The starting design is a nanobody that sits against a mostly helical patch of its target, an HPF/RaiA family ribosome-associated protein from Variovorax.

Target: MEIHINTGNGMENKTTLETWADSEIRRTLGRFSDDVHRIEVHLSDENSGKGGADDKRCVIEAHVTQLPAVAVTHQASSVDEAFRGAESKARRALDSLLGKHKEHRDHTSIRTQPEVLED

Starting nanobody: QVQLVESGGGLVQAGGSLRLSCAASGSVSSIGGMGWYRQAPGKQRDFLAVILDTGSTGYADSVKGRFTISRDNAKNTAYLQMNSLKVEDTAVYYCAAFRRGSPYPGYWGQGTQVTVSS

The two are predicted to dock like this:
């Protein structure tokens, strides 16, 4: 599973931020490594230097083998909150996407049929 | 509250080595990582290296391969091993500590002078 961290303009301490985000993604999304071949994280400050509520933004794109990609966004007043919100959304979306491909509903149908989930 | 005390600075000849130490005290359980920065006169404070409580490390390109960050968790101390020193490495070196779960420095030391002579 490849992890790519991209920091936008107006972000300070890019290397520490990238080191931190890589470590967090491996800790929380690493269990999906059999199905997810690439994760891209984009961190940015939408109102750099002007202030304002929830001006930090994190986008996480998870590229899933043979399935549609998952993309989530979260905004918050701090980079760590924006990242954690997006991380949680990505985890939930991946759990839902991968869990639906393994479910069988014998009770709702006499026939067992696998379903391919689209986003 | 966290306090950081740097040590190990001094005068060294070009090509030489120096090891900096940064001892943390106070609410040390709140520290999620430690890092090193430097500032030459008239310049911005530059990032050098970071070590997280997970053991993950990151380096600025300008020092990669020459500098190594490490940590002794029992002593709450971070180290910066500096090899192959150049005159351009002359600066005040600052230790930083990061609050757990934050990628931003929350605490700074007072700095220690490193002077590299030709």
């Amino acid at each position: 599973m490849e992890i790519h961290i991209n920091t936008g303009n107006g972000m300070e301490n890019k290397t520490t931020l990238e080191t931190w985000a890589d470590s967090e993604i491996r800790r929380t999304l690493g269990r999906f490594s059999d199905d997810v071949h690439r994760i891209e994280v984009h961190l940015s400050d939408e109102n750099s230097g002007k202030g304002g509520a929830d001006d930090k933004r994190c986008v996480i794109e998870a590229h899933v083998t043979q399935l549609p990609a998952v993309a989530v966004t979260h905004q918050a007043s701090s980079v760590d909150e924006a990242f954690r919100g997006a991380e949680s959304k990505a985890r939930r979306a991946l759990d839902s996407l991968l869990g639906k491909h393994k479910e069988h509903r014998d009770h709702t149908s006499i026939r067992t049929q696998p379903e391919v989930l689209e986003d | 509250q966290v306090q950081l005390v740097e040590s190990g600075g001094g005068l060294v000849q070009a090509g030489g080595s120096l090891r900096l130490s940064c001892a943390a005290s106070g609410s040390v359980s709140s520290i999620g990582g430690m890092g090193w920065y430097r500032q030459a006169p008239g310049k911005q404070r530059d990032f050098l290296a970071v070590i997280l409580d997970t053991g993950s490390t990151g380096y600025a390109d300008s020092v990669k391969g020459r500098f190594t960050i490490s940590r002794d968790n029992a002593k709450n101390t971070a180290y910066l091993q500096m090899n192959s020193l150049k005159v351009e490495d002359t600066a005040v070196y600052y230790c930083a500590a990061f609050r757990r779960g934050s990628p931003y420095p929350g605490y700074w030391g007072q700095g220690t002078q490193v002077t590299v002579s030709s």

Numbering is sequential along each chain, not by an antibody scheme. The binder's framework Phe47 and CDR2 residues Val50 and Leu52 line the target's Thr15, Thr16 and Thr19, while CDR2's Thr54 hydrogen-bonds to target Ser23. In CDR3, Phe98 rests on target Thr16, the Gly101 backbone hydrogen-bonds to target Arg84, and Pro103 nestles against target Leu17, Trp20 and Asp80. All structures and binding effects here are computed, not measured. Each step alters the template, the best design so far; substitutions are always in the binder.

The first step combines Ser56Asn and Ser102Phe, replacing serines that graze target Thr19 and Ser23, and target Trp20, respectively. The calculation favors the pair, which becomes the template. Asn56 hydrogen-bonds to target Asp22 and leans on Ser23, Phe102 lies against target Asp80, and the binder's Tyr104 gains a hydrogen bond to that aspartate. Longer reach may help at either position.

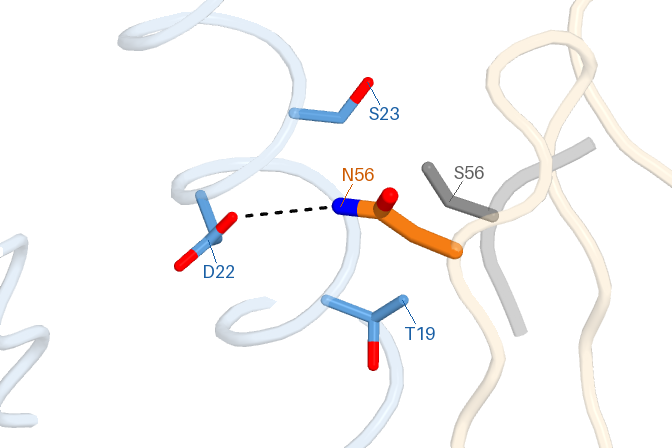
Ser56Asn near target Thr19, Asp22 and Ser23, with the old side chain gray, the new one orange and target residues blue. Throughout, dashed lines are the polar contacts of just the one model drawn; only those that persist from model to model count as bonds in the text.

Next come Phe98Leu, at a residue resting on target Thr16, and Pro105Val, at one with no lasting target contact. This variant ranks better and both substitutions are kept. Leu98 still meets Thr16, and Val105 stays clear of the target. The binder's Phe47 and Pro103 give up contacts with Thr16, while Tyr104 settles on target Val79 and hydrogen-bonds to its backbone, suggesting that CDR3 sits differently.

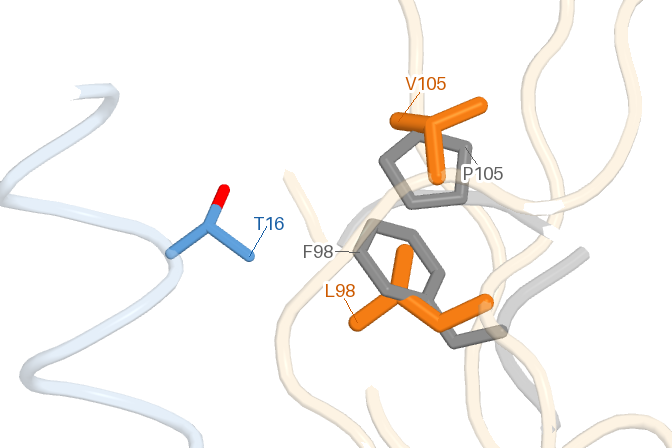
Phe98Leu and Pro105Val, with target Thr16.

Leu52Arg and Phe102Asp put charges in place of side chains lying on target Thr19 and Asp80, respectively. The result is a poorer predicted binder. Arg52 reaches target Thr19 and Trp20, but Asp102 only brushes Trp20 and Asp80. Repulsion between the aspartates is plausible, although the arginine could also be responsible.

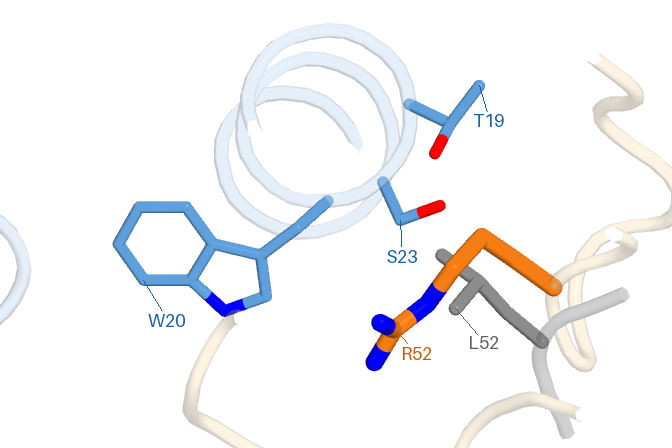
Leu52Arg beside target Thr19, Trp20 and Ser23.

Asn56Ser and Phe102Ser restore the original serines, replacing residues that engage target Asp22 and Asp80. The ranking hardly moves, and the template stays. Both serines make only glancing contact, and the binder's Tyr104 loses its hydrogen bond to Asp80. The first step's gains thus seem dispensable in this background.

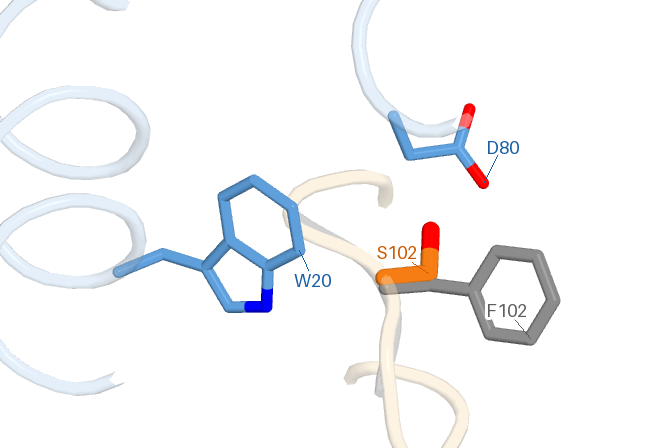
Phe102Ser beside target Trp20 and Asp80.

Pro103Leu, alone, replaces the ring tucked against target Leu17, Trp20 and Asp80. The calculation strongly disfavors it. No reliable pose emerges, so new contacts cannot be read. Proline probably supplies both a compact fit and a backbone constraint that leucine lacks.

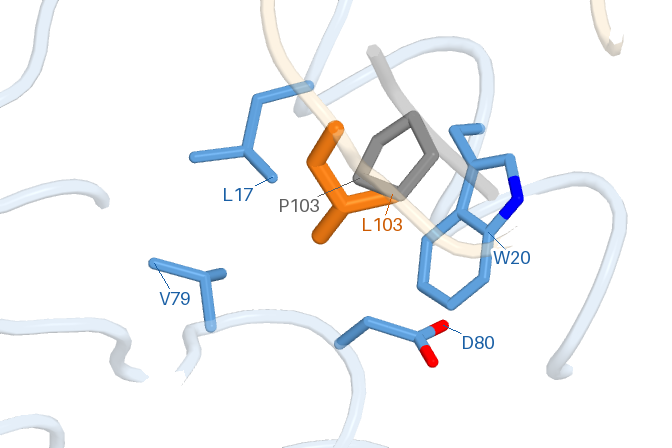
Pro103Leu among target Leu17, Trp20, Val79 and Asp80.

The following step enlarges two residues: Gly58Asn, where glycine skims target Thr15 and Thr19, and Phe102Trp, where the ring covers target Asp80. It ranks far worse. The pose is again uncertain; crowding at either position, or the loss of glycine's backbone freedom, could be the cause.

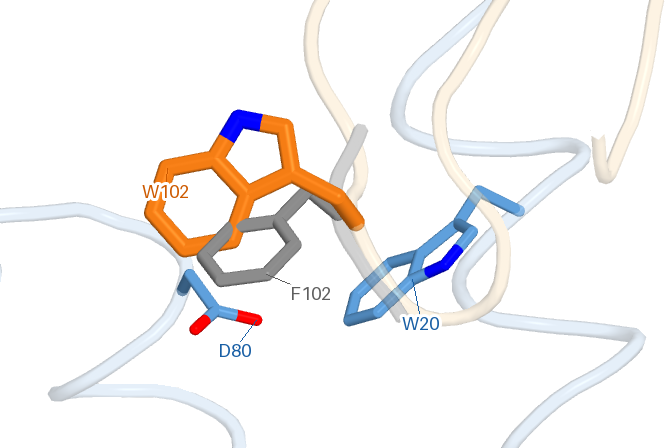
Phe102Trp with target Trp20 and Asp80.

Gly101Ala alters the residue whose backbone bonds to target Arg84, while Tyr104Asn removes a side chain that packs against and hydrogen-bonds to target Val79 and Asp80. Together they are disfavored by the calculation. Ala101 keeps the backbone bond, but Asn104 holds no stable contact. The binder's Phe102 picks up target Leu17, Trp20 and Val79 as Pro103 leaves Asp80. The loop apparently rearranges, through either substitution or both.

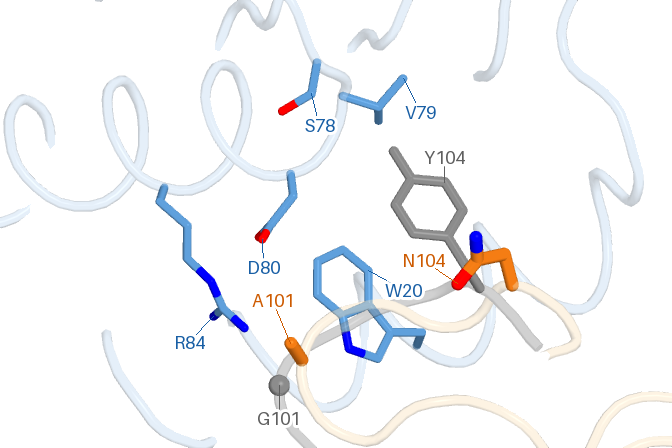
Gly101Ala and Tyr104Asn with target Trp20, Ser78, Val79, Asp80 and Arg84.

Leu52Trp and Tyr104Trp bring larger rings to the positions contacting target Thr19 and target Val79 and Asp80. This is a much poorer predicted binder. Trp52 hydrogen-bonds to Thr19 and spreads over target Trp20 and Ser23; Trp104 keeps tyrosine's packing without its hydrogen bonds. The binder's Pro103 loses Asp80, and its Arg100 comes near the like-charged target Arg27. The added bulk may push CDR3 out of place.

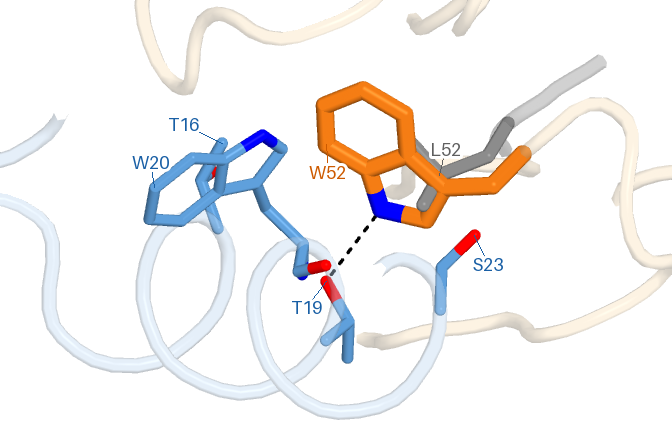
Leu52Trp against target Thr16, Thr19, Trp20 and Ser23.

Thr54Asp changes only the residue hydrogen-bonded to target Ser23. It yields a better predicted binder and is carried forward. Asp54 retains that bond, while the binder's Asn56 now rests on target Thr19 and hydrogen-bonds to its backbone and to Ser23. The carboxylate, a strong hydrogen-bond acceptor, seems to help CDR2 seat along the helix.

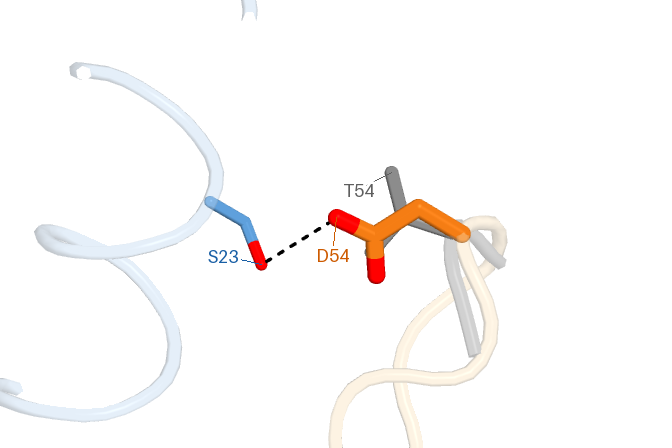
Thr54Asp with target Ser23.

Gly101Tyr and Phe102Met replace the neighbors that contact target Arg84 and Asp80. The calculation shows no clear preference, so neither is adopted. Tyr101 preserves the backbone bond and lies against target Arg27, while Met102 only grazes Trp20 and Asp80. Position 101 evidently has room for a side chain, though a gain there could mask a loss next door.

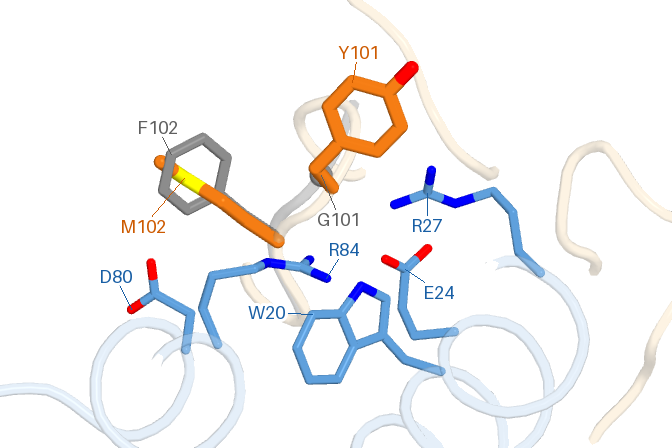
Gly101Tyr and Phe102Met with target Trp20, Glu24, Arg27, Asp80 and Arg84.

Tyr104Val, by itself, removes the ring and hydroxyl from the residue engaging target Val79 and Asp80. It ranks about level with the template, which is retained. Valine makes no persistent contact, and the binder's Pro103 leaves target Leu17 and Asp80. However, Phe102 moves onto Leu17 and Trp20, and the Gly101 backbone bonds to Trp20, which may compensate. Losing tyrosine's contacts is therefore not enough to explain the earlier Gly101Ala and Tyr104Asn result.

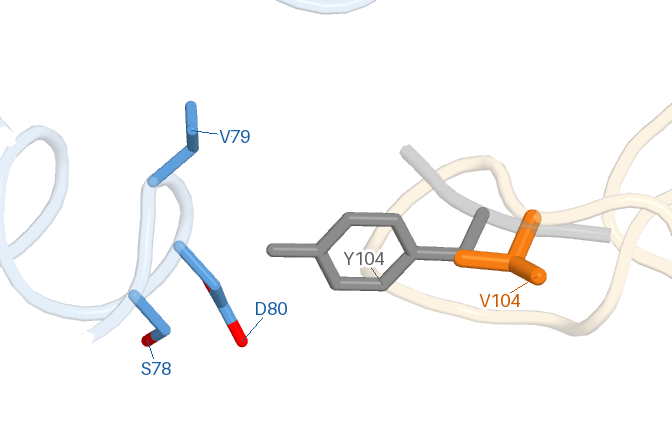
Tyr104Val near target Ser78, Val79 and Asp80.

Leu52Asn and Leu98Ala replace one leucine now lying on target Thr19 and Trp20 and another just touching target Thr16. The pair is heavily disfavored by the calculation. Asn52 hydrogen-bonds to the Thr19 backbone and Ser23 but leaves Trp20, Ala98 loses contact, and the binder's Pro103 comes off target Asp80. The new polar bonds may not repay the lost nonpolar packing, whether against the target or within the nanobody.

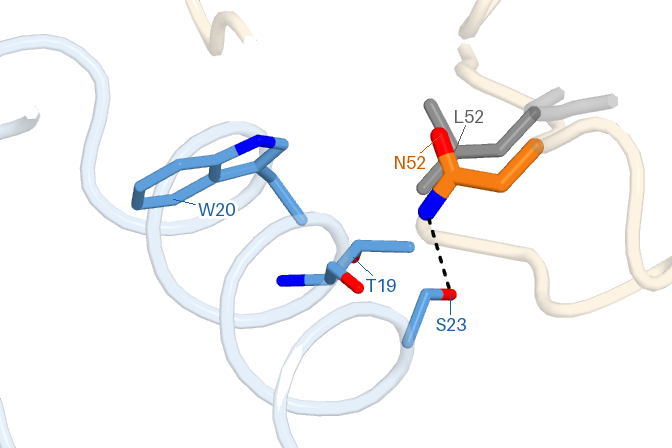
Leu52Asn with target Thr19, Trp20 and Ser23.

Leu52Met revisits that contact with target Thr19 and Trp20, alongside Thr57Asn at a residue skimming Thr19. Predicted binding is essentially unchanged, and the template stands. Met52 covers the same residues plus Ser23, while Asn57 remains peripheral. A flexible, medium-sized nonpolar chain appears to be an adequate stand-in for leucine.

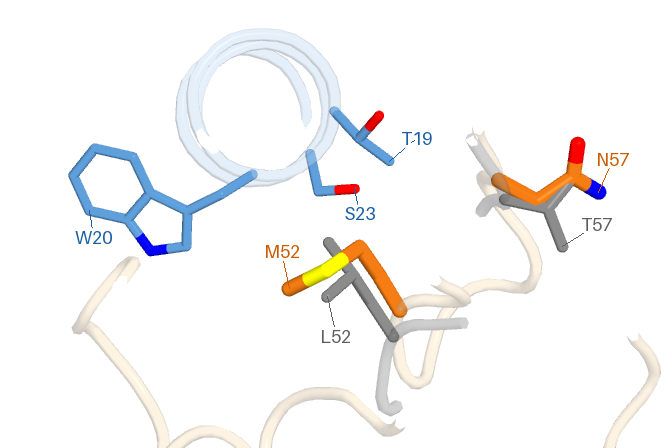
Leu52Met and Thr57Asn with target Thr19, Trp20 and Ser23.

Phe102Leu shrinks a residue on target Asp80, and Tyr104Phe strips the hydroxyl from one packed against and bonded to target Val79 and Asp80. The variant ranks neither better nor worse and is set aside. Both positions keep their packing, but the hydrogen bonds from position 104 vanish, again suggesting that they contribute little overall.

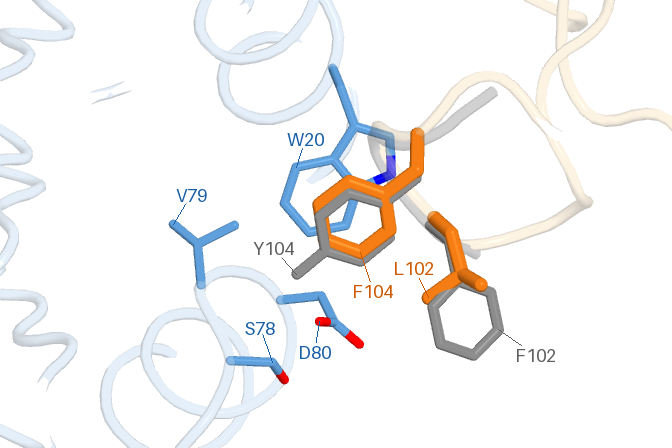
Phe102Leu and Tyr104Phe with target Trp20, Ser78, Val79 and Asp80.

Asp54Asn swaps the carboxylate bonded to target Ser23 for a neutral amide of similar shape. The calculation disfavors the change. Asn54 still bonds to Ser23, but the binder's Asn56 loses the contacts with Thr19 and Ser23 that arrived with aspartate. Since threonine and asparagine both make the direct bond, aspartate's advantage probably lies in its charge and the neighboring network it supports.

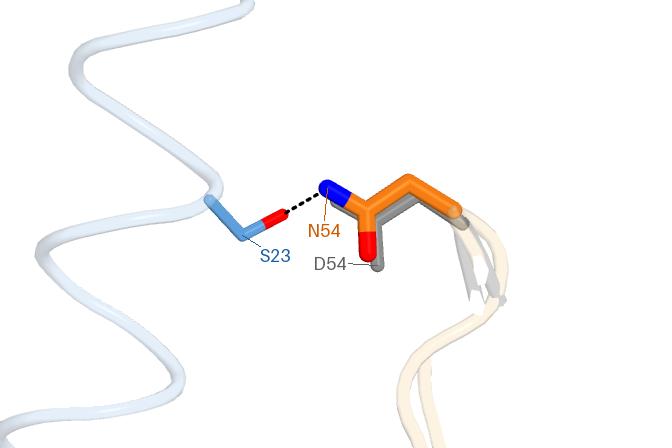
Asp54Asn with target Ser23.

Gly58Thr adds a side chain where the binder skims target Thr15 and Thr19, and Pro103Trp replaces the ring against target Leu17, Trp20 and Asp80. The design ranks far below the template. Thr58 contacts both threonines and hydrogen-bonds to Thr19; Trp103 extends to target Thr16 and Val79, with a backbone bond to Thr16. Meanwhile the binder's Tyr104 loses Val79 and its bond to Asp80. The extra contacts may come at the price of distorted loops, though the substitutions cannot be separated.

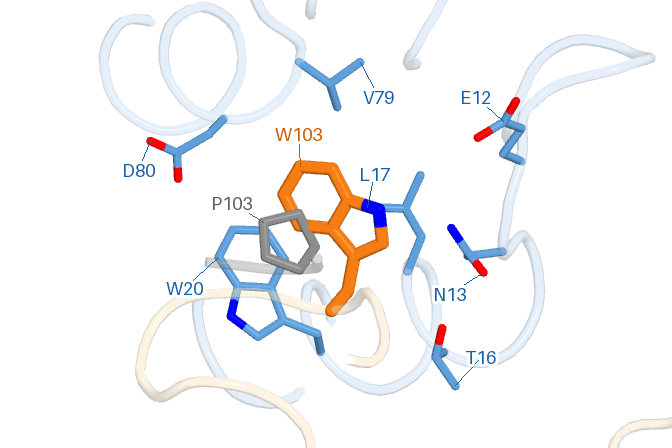
Pro103Trp among target Glu12, Asn13, Thr16, Leu17, Trp20, Val79 and Asp80.

Asn56Leu removes the amide bonded to target Thr19, Asp22 and Ser23, while Pro103Leu again replaces the proline on target Leu17, Trp20 and Asp80. Predicted binding is far poorer. No dependable pose is found. Pro103Leu alone was enough to do this on an earlier template, so little can be concluded about Leu56.

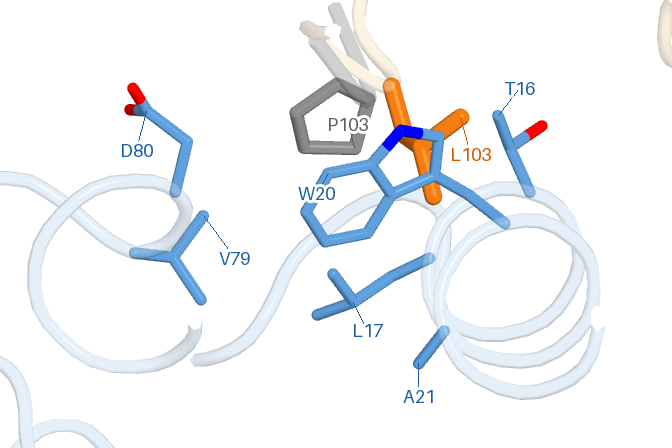
Pro103Leu, laid onto the earlier design's pose, with target Thr16, Leu17, Trp20, Ala21, Val79 and Asp80.

The best design overall carries Thr54Asp, Ser56Asn, Phe98Leu, Ser102Phe and Pro105Val. It ranks far better than the start, and its interface is predicted with confidence.

Final nanobody: QVQLVESGGGLVQAGGSLRLSCAASGSVSSIGGMGWYRQAPGKQRDFLAVILDDGNTGYADSVKGRFTISRDNAKNTAYLQMNSLKVEDTAVYYCAALRRGFPYVGYWGQGTQVTVSS

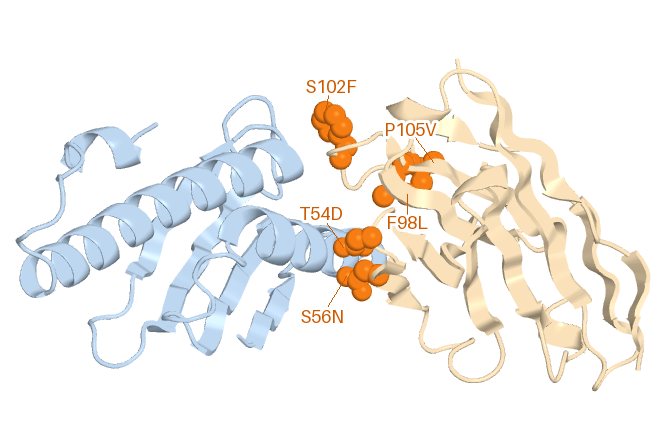
The final complex, with the target pale blue, the binder pale orange and side chains that differ from the start as orange spheres.

For this target, the predictions favor compact nonpolar packing flanked by polar contacts. The clearest preferences are for binder Pro103 against target Leu17, Trp20 and Asp80, and binder Asp54 at target Ser23, with Asn56 bonding to Thr19, Asp22 and Ser23. Leucine or methionine suits position 52, over target Thr19 and Trp20. Binder Phe47 and Val50 cover the target's threonines but were never varied, and Leu98 and Val105 earn their place only as a pair.

Other positions look more forgiving. Position 101 reaches target Arg84 through its backbone, whichever side chain was tried. Beside target Val79 and Asp80, serine, methionine or leucine at 102 and valine or phenylalanine at 104 all appear in designs that match their template.

The predictions argue most firmly against replacing Pro103, and also against neutralizing Asp54. On weaker evidence from paired substitutions, they discourage a side chain at 58, arginine or asparagine at 52, alanine at 98, aspartate at 102, the Ala101 and Asn104 combination, and tryptophan at 52, 102 or 104. Additional contacts alone do not make a better predicted binder.